User: Here are a minibinder and its target, a YokE-like PH domain-containing protein from Staphylococcus. How does the binder sit?

Target: MILDRINPDDLFPTEHIETSVLGIMPYQMKDMTKRFEAAYVATNERLILNVDMDGQFYYRNIQFSEIKGIKTIDNALEITFDYGVFTLEESDADKVKAMSEYLHSKI

Starting design: GGGVVPTWLVALLRSFLEDQIRRRLARLKAATGDTEEGRRRRRRIAVAEAERELAELEEYLTPEERRFLMEHARRVIDEAA

The predicted pose of the binder on its target:
Amino acid sequence: MILDRINPDDLFPTEHIETSVLGIMPYQMKDMTKRFEAAYVATNERLILNVDMDGQFYYRNIQFSEIKGIKTIDNALEITFDYGVFTLEESDADKVKAMSEYLHSKI
Amino acid sequence: GGGVVPTWLVALLRSFLEDQIRRRLARLKAATGDTEEGRRRRRRIAVAEAERELAELEEYLTPEERRFLMEHARRVIDEAA
Repeated sequence: MILDRINPDDLFPTEHIETSVLGIMPYQMKDMTKRFEAAYVATNERLILNVDMDGQFYYRNIQFSEIKGIKTIDNALEITFDYGVFTLEESDADKVKAMSEYLHSKI
Repeated sequence: GGGVVPTWLVALLRSFLEDQIRRRLARLKAATGDTEEGRRRRRRIAVAEAERELAELEEYLTPEERRFLMEHARRVIDEAA
């Protein structure tokens, strides 16, 4: 699976990708911090979070209305939802900026 | 949300499981028919699959988080089967 892309068969008929950003989503375990590769993919309809957990792929479809906050610091994108805070790190700064700008326009 | 304060992982998995369960049940309905016996079979299959998937993620989840996700999976299965 390619994290910052979407299988066309999984898109709605009028849906297209606007921007995407690949990075690392850290997960704190008892004895260590795991570093999972992840990507946000924004379409005209939704935000999709894709995560690679040691070769097993997971995703979440996110409606723009679920986004309560967006913070950026150069190479990191933090998105706040009612159910938690998701921080993508070690990303391309231009992609972080583009994603932040796009999501702000949709919320 | 719910009775557990979710990590980002729990929130991700909750959404992922719900979507996978609904897709799987739709496919199973086509194969097993729209009868009460078919529904019971679809329910058994989906519950077993959800339990297996969560067992594979055991190292990342507390027992409470696993229970929360499995309760959610059961609710989705009961609704969609």

Reply: All structures and outcomes here are computed predictions, with no binding measured. The binder's first helix lies across the target's strands. Its Trp8 nestles among target Met25, Pro26, Tyr27, Phe36, Val51 and Phe86, while its Leu12 and Phe16 rest on target Tyr58 and Tyr59. The second helix contributes Leu57 and Tyr60.

User: What happens with binder Phe16 to Arg and Tyr60 to Leu?

Reply: Phe16 lies against target Tyr58 and Tyr59. Tyr60 contacts target Met29, Lys34, Phe36 and Met53, and hydrogen-bonds to Tyr27 and Asp54. Predicted binding is much weaker, and no reliable placement emerges. Losing two aromatic anchors together may be too much.

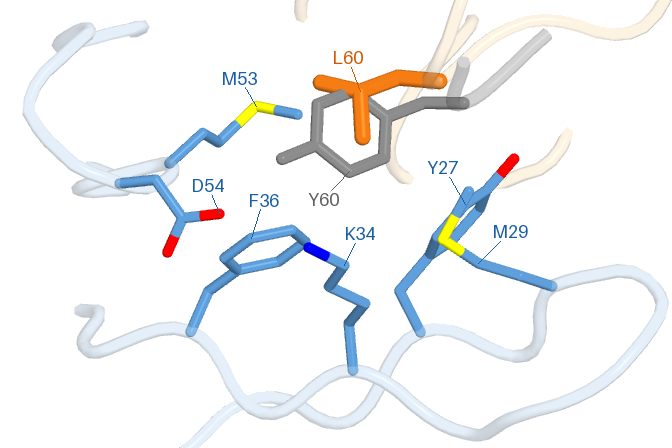
Tyr60 to Leu near target Tyr27, Met29 and Asp54, with the old side chain gray, the new orange and target residues blue. Each close-up shows one of several predicted models, with close polar atoms joined by dashes; only those that persist from model to model count as bonds in the text.

User: And Leu13 to Met with Phe16 to Leu?

Reply: Both original residues touch target Tyr58. This is a far poorer predicted binder. The replacements keep their partners, but binder Leu12 loses target Val51 and Tyr58, suggesting that the helix sits differently.

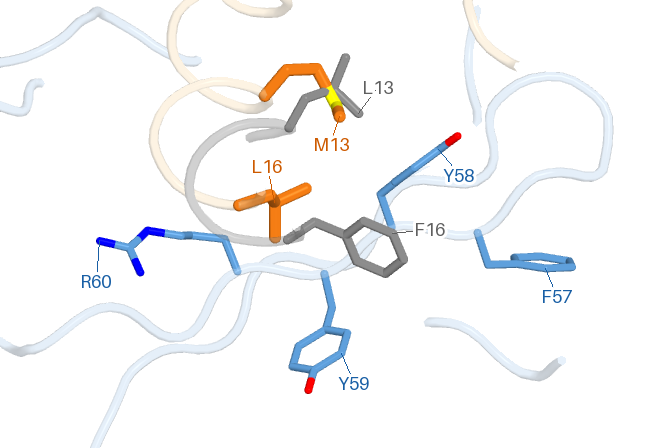
Phe16 to Leu and Leu13 to Met beside target Tyr58, Tyr59 and Arg60.

User: What about Leu57 to Val?

Reply: Leu57 leans on target Tyr58. Predicted binding is stronger, making this the current lead. Valine touches target Met53 as well; perhaps a shorter side chain lets the second helix settle.

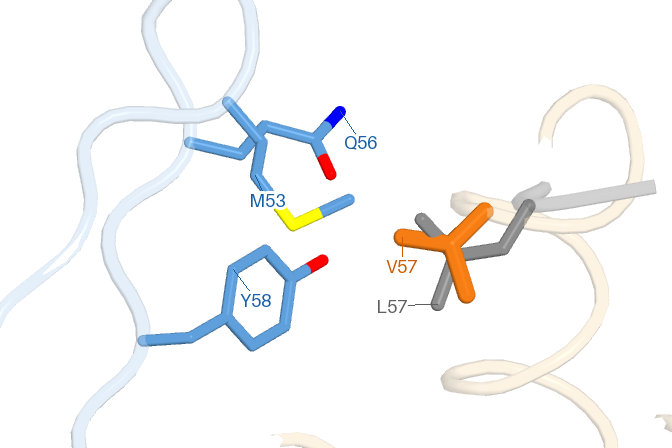
Leu57 to Val with target Met53, Gln56 and Tyr58.

User: And Leu9 to Val?

Reply: Leu9, in the first helix, contacts target Tyr27 and Met53. The design is a better predicted binder, so Val9 joins Val57 in the current lead. Valine holds only Tyr27 here, so any benefit may come from an easier fit.

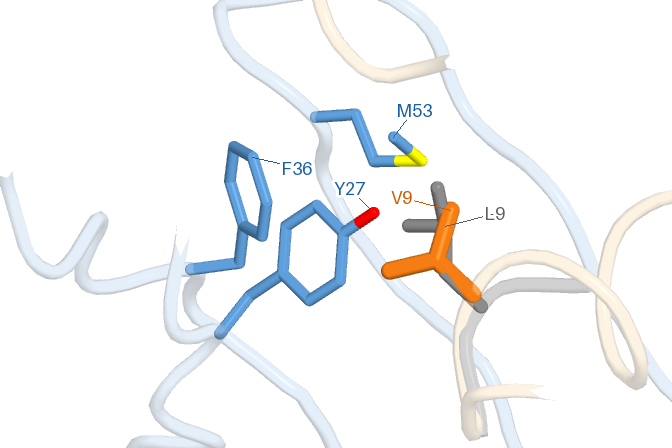
Leu9 to Val near target Tyr27, Phe36 and Met53.

User: How do Glu53 to Asp and Tyr60 to Pro fare?

Reply: Binder Glu53 grazes target Tyr58, while Tyr60 bridges target Tyr27, Met53 and Asp54. Predicted binding is far weaker, with no dependable pose. Proline removes the ring and tends to disrupt helices, making it the likelier cause.

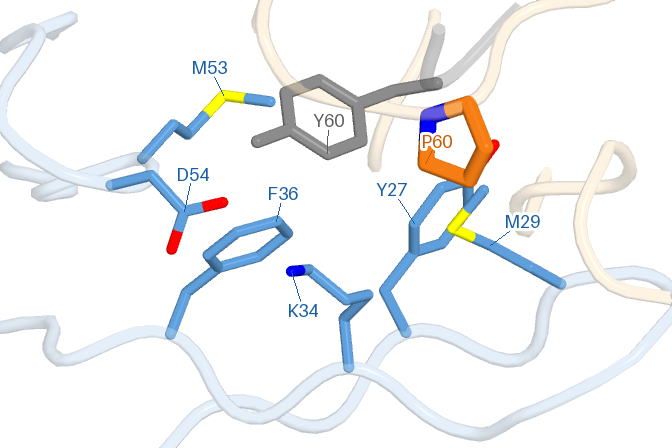
Tyr60 to Pro, laid onto the earlier design's pose, near target Tyr27, Met53 and Asp54.

User: What about Arg24 to Leu with Val57 to Ala?

Reply: Arg24 has no consistent target partner, and Val57 touches target Tyr58. This is a better predicted binder, and both substitutions enter the current lead. Leu24 makes no steady contact either, and Ala57 only brushes Tyr58. Reduced crowding or a steadier helix could help, but the contacts don't say.

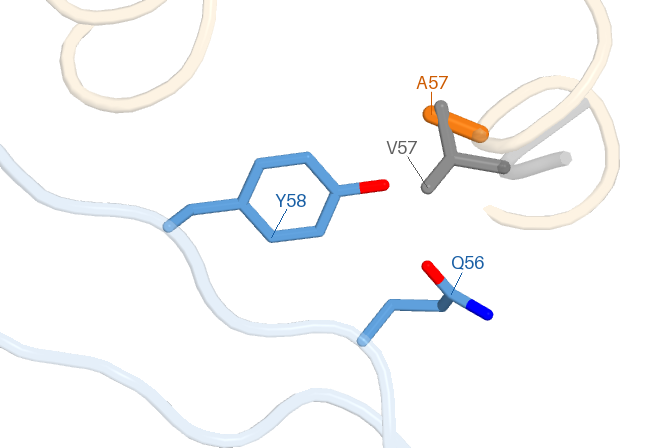
Val57 to Ala beside target Gln56 and Tyr58.

User: And Thr7 to Asn?

Reply: Thr7, just before the first helix, rests on target Tyr27. Predicted binding is about the same, so threonine stays. Asparagine keeps that contact, and both small polar residues suit the start of a helix.

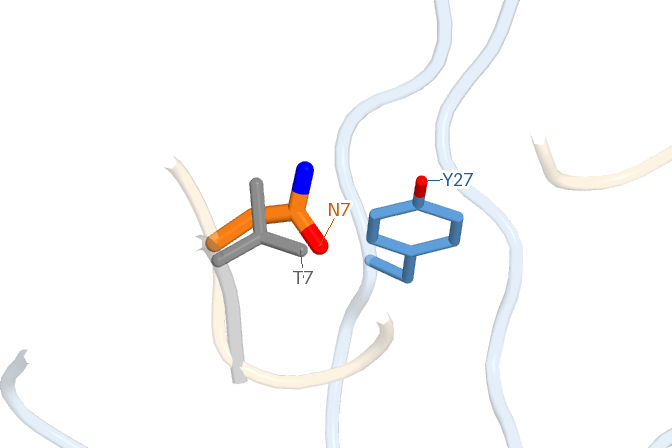
Thr7 to Asn beside target Tyr27.

User: What does Glu59 to Tyr do?

Reply: Binder Glu59 sits near the likewise negative target Asp54. Predicted binding hardly changes, and Glu59 remains. Tyrosine removes the like charge and reaches target Met29, so neither feature seems to matter much.

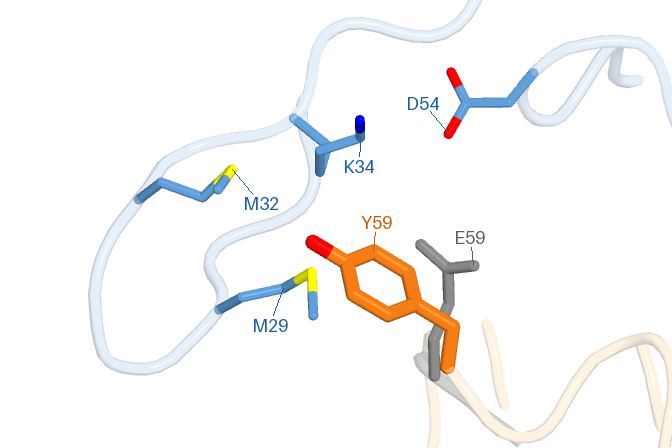
Glu59 to Tyr near target Met29, Lys34 and Asp54.

User: And Pro6 to Ile with Phe16 to Tyr?

Reply: Pro6, in the opening loop, touches target Tyr83; Phe16 covers target Tyr58 and Tyr59. The pair gives stronger predicted binding and becomes the current lead. Tyr16 keeps both partners, while Ile6 adds a backbone-to-backbone hydrogen bond with Tyr83. That bond may help, as proline lacks a backbone NH to donate, but neither substitution is isolated.

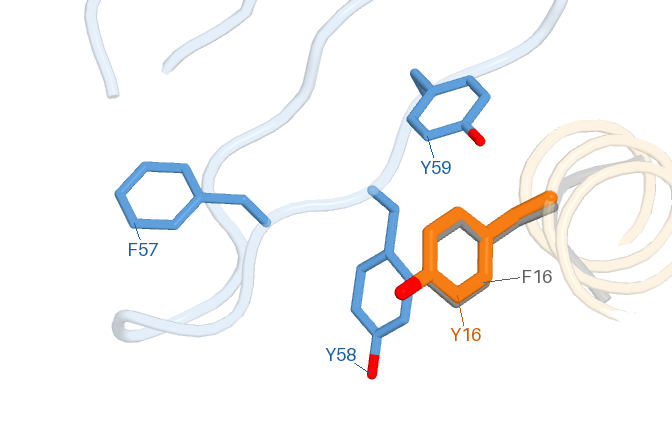
Phe16 to Tyr with target Phe57, Tyr58 and Tyr59.

User: What about Thr7 to Met with Leu13 to Phe?

Reply: Thr7 meets target Tyr27, and Leu13 meets target Tyr58. The result is a much poorer predicted binder. Both contacts survive and Phe13 adds target Met53, so the contacts don't explain it. Extra bulk or a less stable helix start is possible.

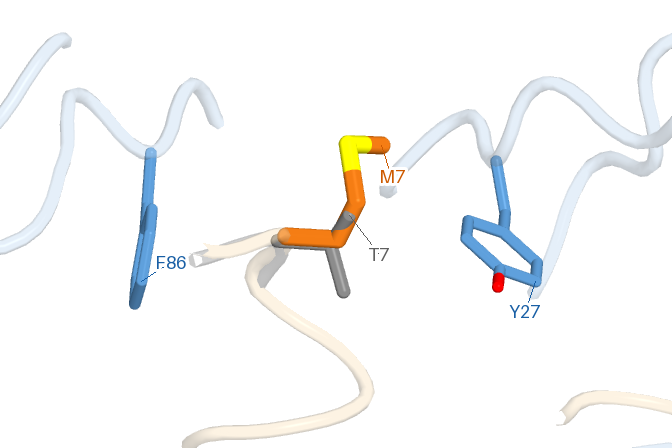
Thr7 to Met near target Tyr27 and Phe86.

User: And Tyr16 to Phe with Glu59 to Asp?

Reply: Tyr16 lies on target Tyr58 and Tyr59, and Glu59 is near target Asp54. Predicted binding is similar, leaving the current lead in place. Asp59 grazes target Met29, and Phe16 keeps both tyrosines, suggesting that the hydroxyl is dispensable.

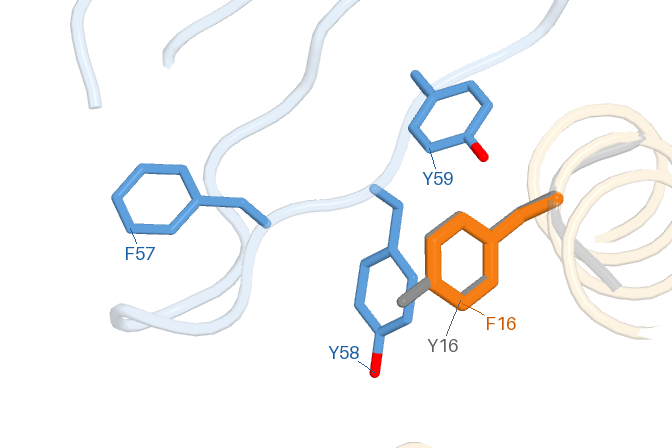
Tyr16 to Phe beside target Tyr58 and Tyr59.

User: How about Glu65 to Arg?

Reply: Glu65, in the third helix, skims target Tyr27. The design is a comparable predicted binder and isn't kept. Arginine is just as peripheral, which probably explains why reversing the charge does little.

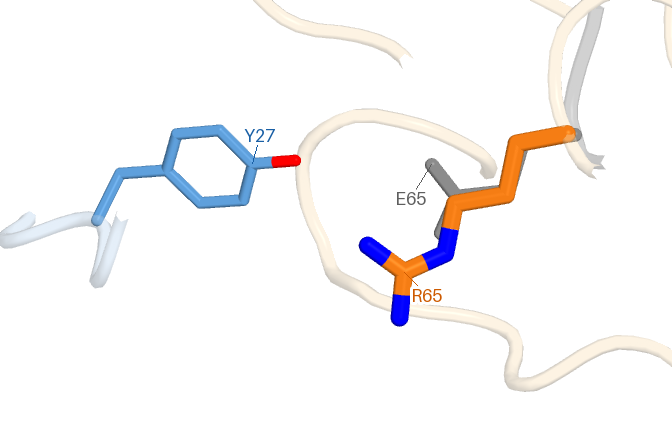
Glu65 to Arg near target Tyr27.

User: And Val9 to Ile with Leu13 to Phe?

Reply: In the current lead, Val9 touches target Tyr27 and Met53, and Leu13 touches target Tyr58. Predicted binding stays level, so neither is adopted. Ile9 keeps its partners and Phe13 again adds Met53. Tolerance of Phe13 here casts suspicion on Met7 earlier, unless Ile9 compensates.

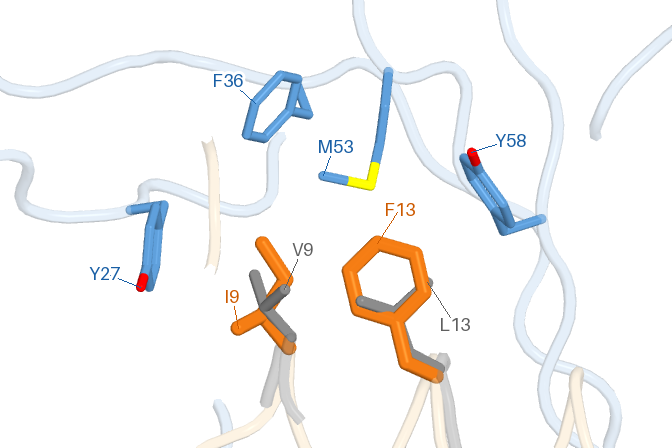
Val9 to Ile and Leu13 to Phe among target Tyr27, Met53 and Tyr58.

User: What about Val5 to Thr with Arg67 to Ala?

Reply: Val5 brushes target Tyr83, and Arg67 has no regular target contact. This is an equivalent predicted binder, so the current lead stands. The replacements are equally uninvolved, as expected outside the interface core.

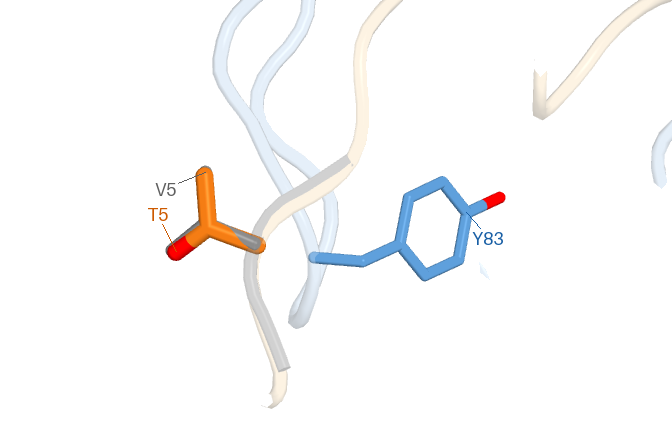
Val5 to Thr beside target Tyr83.

User: And Val5 to Leu with Tyr16 to Ile?

Reply: Val5 lies at the edge of target Tyr83, while Tyr16 spans target Tyr58 and Tyr59. Predicted binding is much weaker. Leu5 only skims the target's loop, while Ile16 and binder Leu12 both lose Tyr59. A branched side chain may be a poor stand-in for a flat ring.

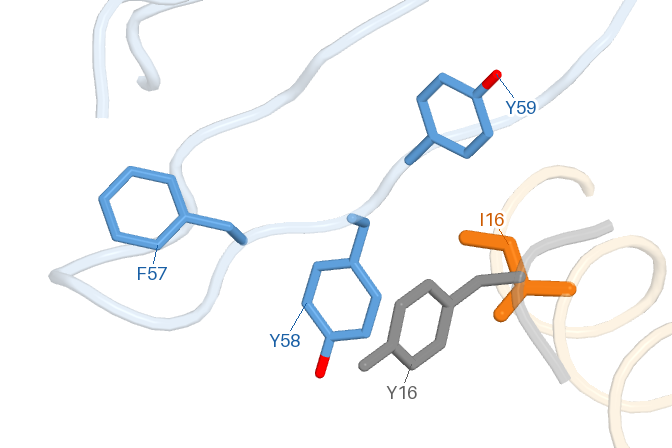
Tyr16 to Ile with target Phe57, Tyr58 and Tyr59.

User: What if Tyr16 to Ile comes with Ala11 to Glu?

Reply: Ala11 sits against target Arg60 and Phe86, and Tyr16 against the two target tyrosines. This is a far poorer predicted binder, although Glu11 forms a salt bridge with Arg60. Ile16 reaches both tyrosines this time, but binder Leu12 again loses target Tyr59, and Ile6 loses target Tyr83. Ile16 is the shared suspect, though never tested alone.

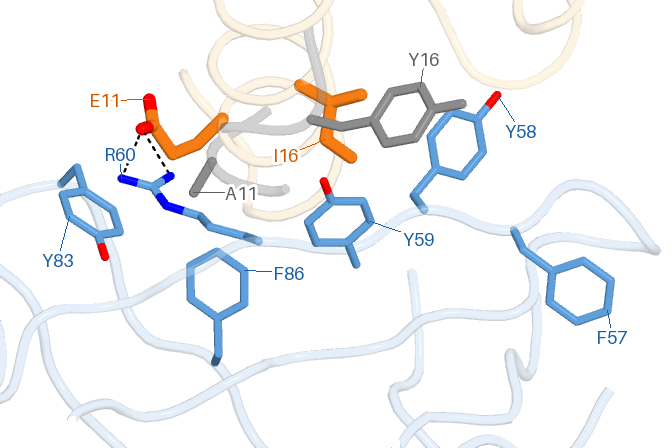
Ala11 to Glu and Tyr16 to Ile near target Tyr58, Tyr59, Arg60 and Phe86.

User: And Val5 to Thr alone?

Reply: Val5 has only its glancing contact with target Tyr83. Predicted binding is essentially unchanged, and valine stays. The similarly shaped threonine makes the same light touch, so polarity here appears unimportant.

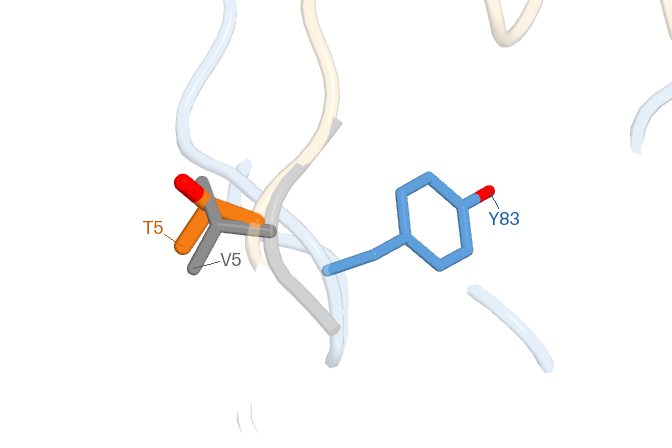
Val5 to Thr near target Tyr83.

User: Which design is best overall?

Reply: The current lead, carrying Pro6 to Ile, Leu9 to Val, Phe16 to Tyr, Arg24 to Leu and Leu57 to Ala. It is a far better predicted binder than the start, with a confidently modelled interface.

Final design: GGGVVITWVVALLRSYLEDQIRRLLARLKAATGDTEEGRRRRRRIAVAEAERELAEAEEYLTPEERRFLMEHARRVIDEAA

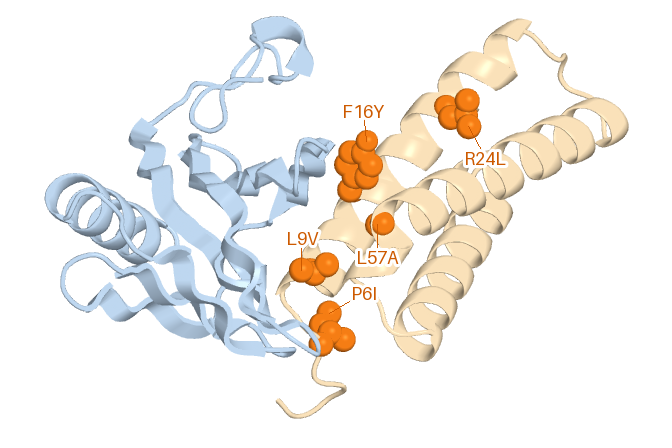
The whole final complex, with the target pale blue, the binder pale orange and side chains that differ from the start as orange spheres.

User: So what does this target want from a binder?

Reply: The predictions favor a hydrophobic face across its strands. Binder Trp8 sits in the patch around target Pro26 and Phe36, Leu12 lies by target Val51 and Tyr58, and Asp19 and Gln20 hydrogen-bond to target Tyr59, though none of these was varied.

They also favor Phe or Tyr at binder position 16, and Tyr at 60 for both packing and hydrogen bonding. Valine suits position 9, a small side chain suits 57, and a small polar one suits 7. Ile6 offers a backbone bond to target Tyr83, while binder positions 59 and 65 appear tolerant.

Every design lacking the ring at 16 or 60 has much weaker predicted binding, as does the one with Met7. Those substitutions always came with another, but they are the ones to avoid.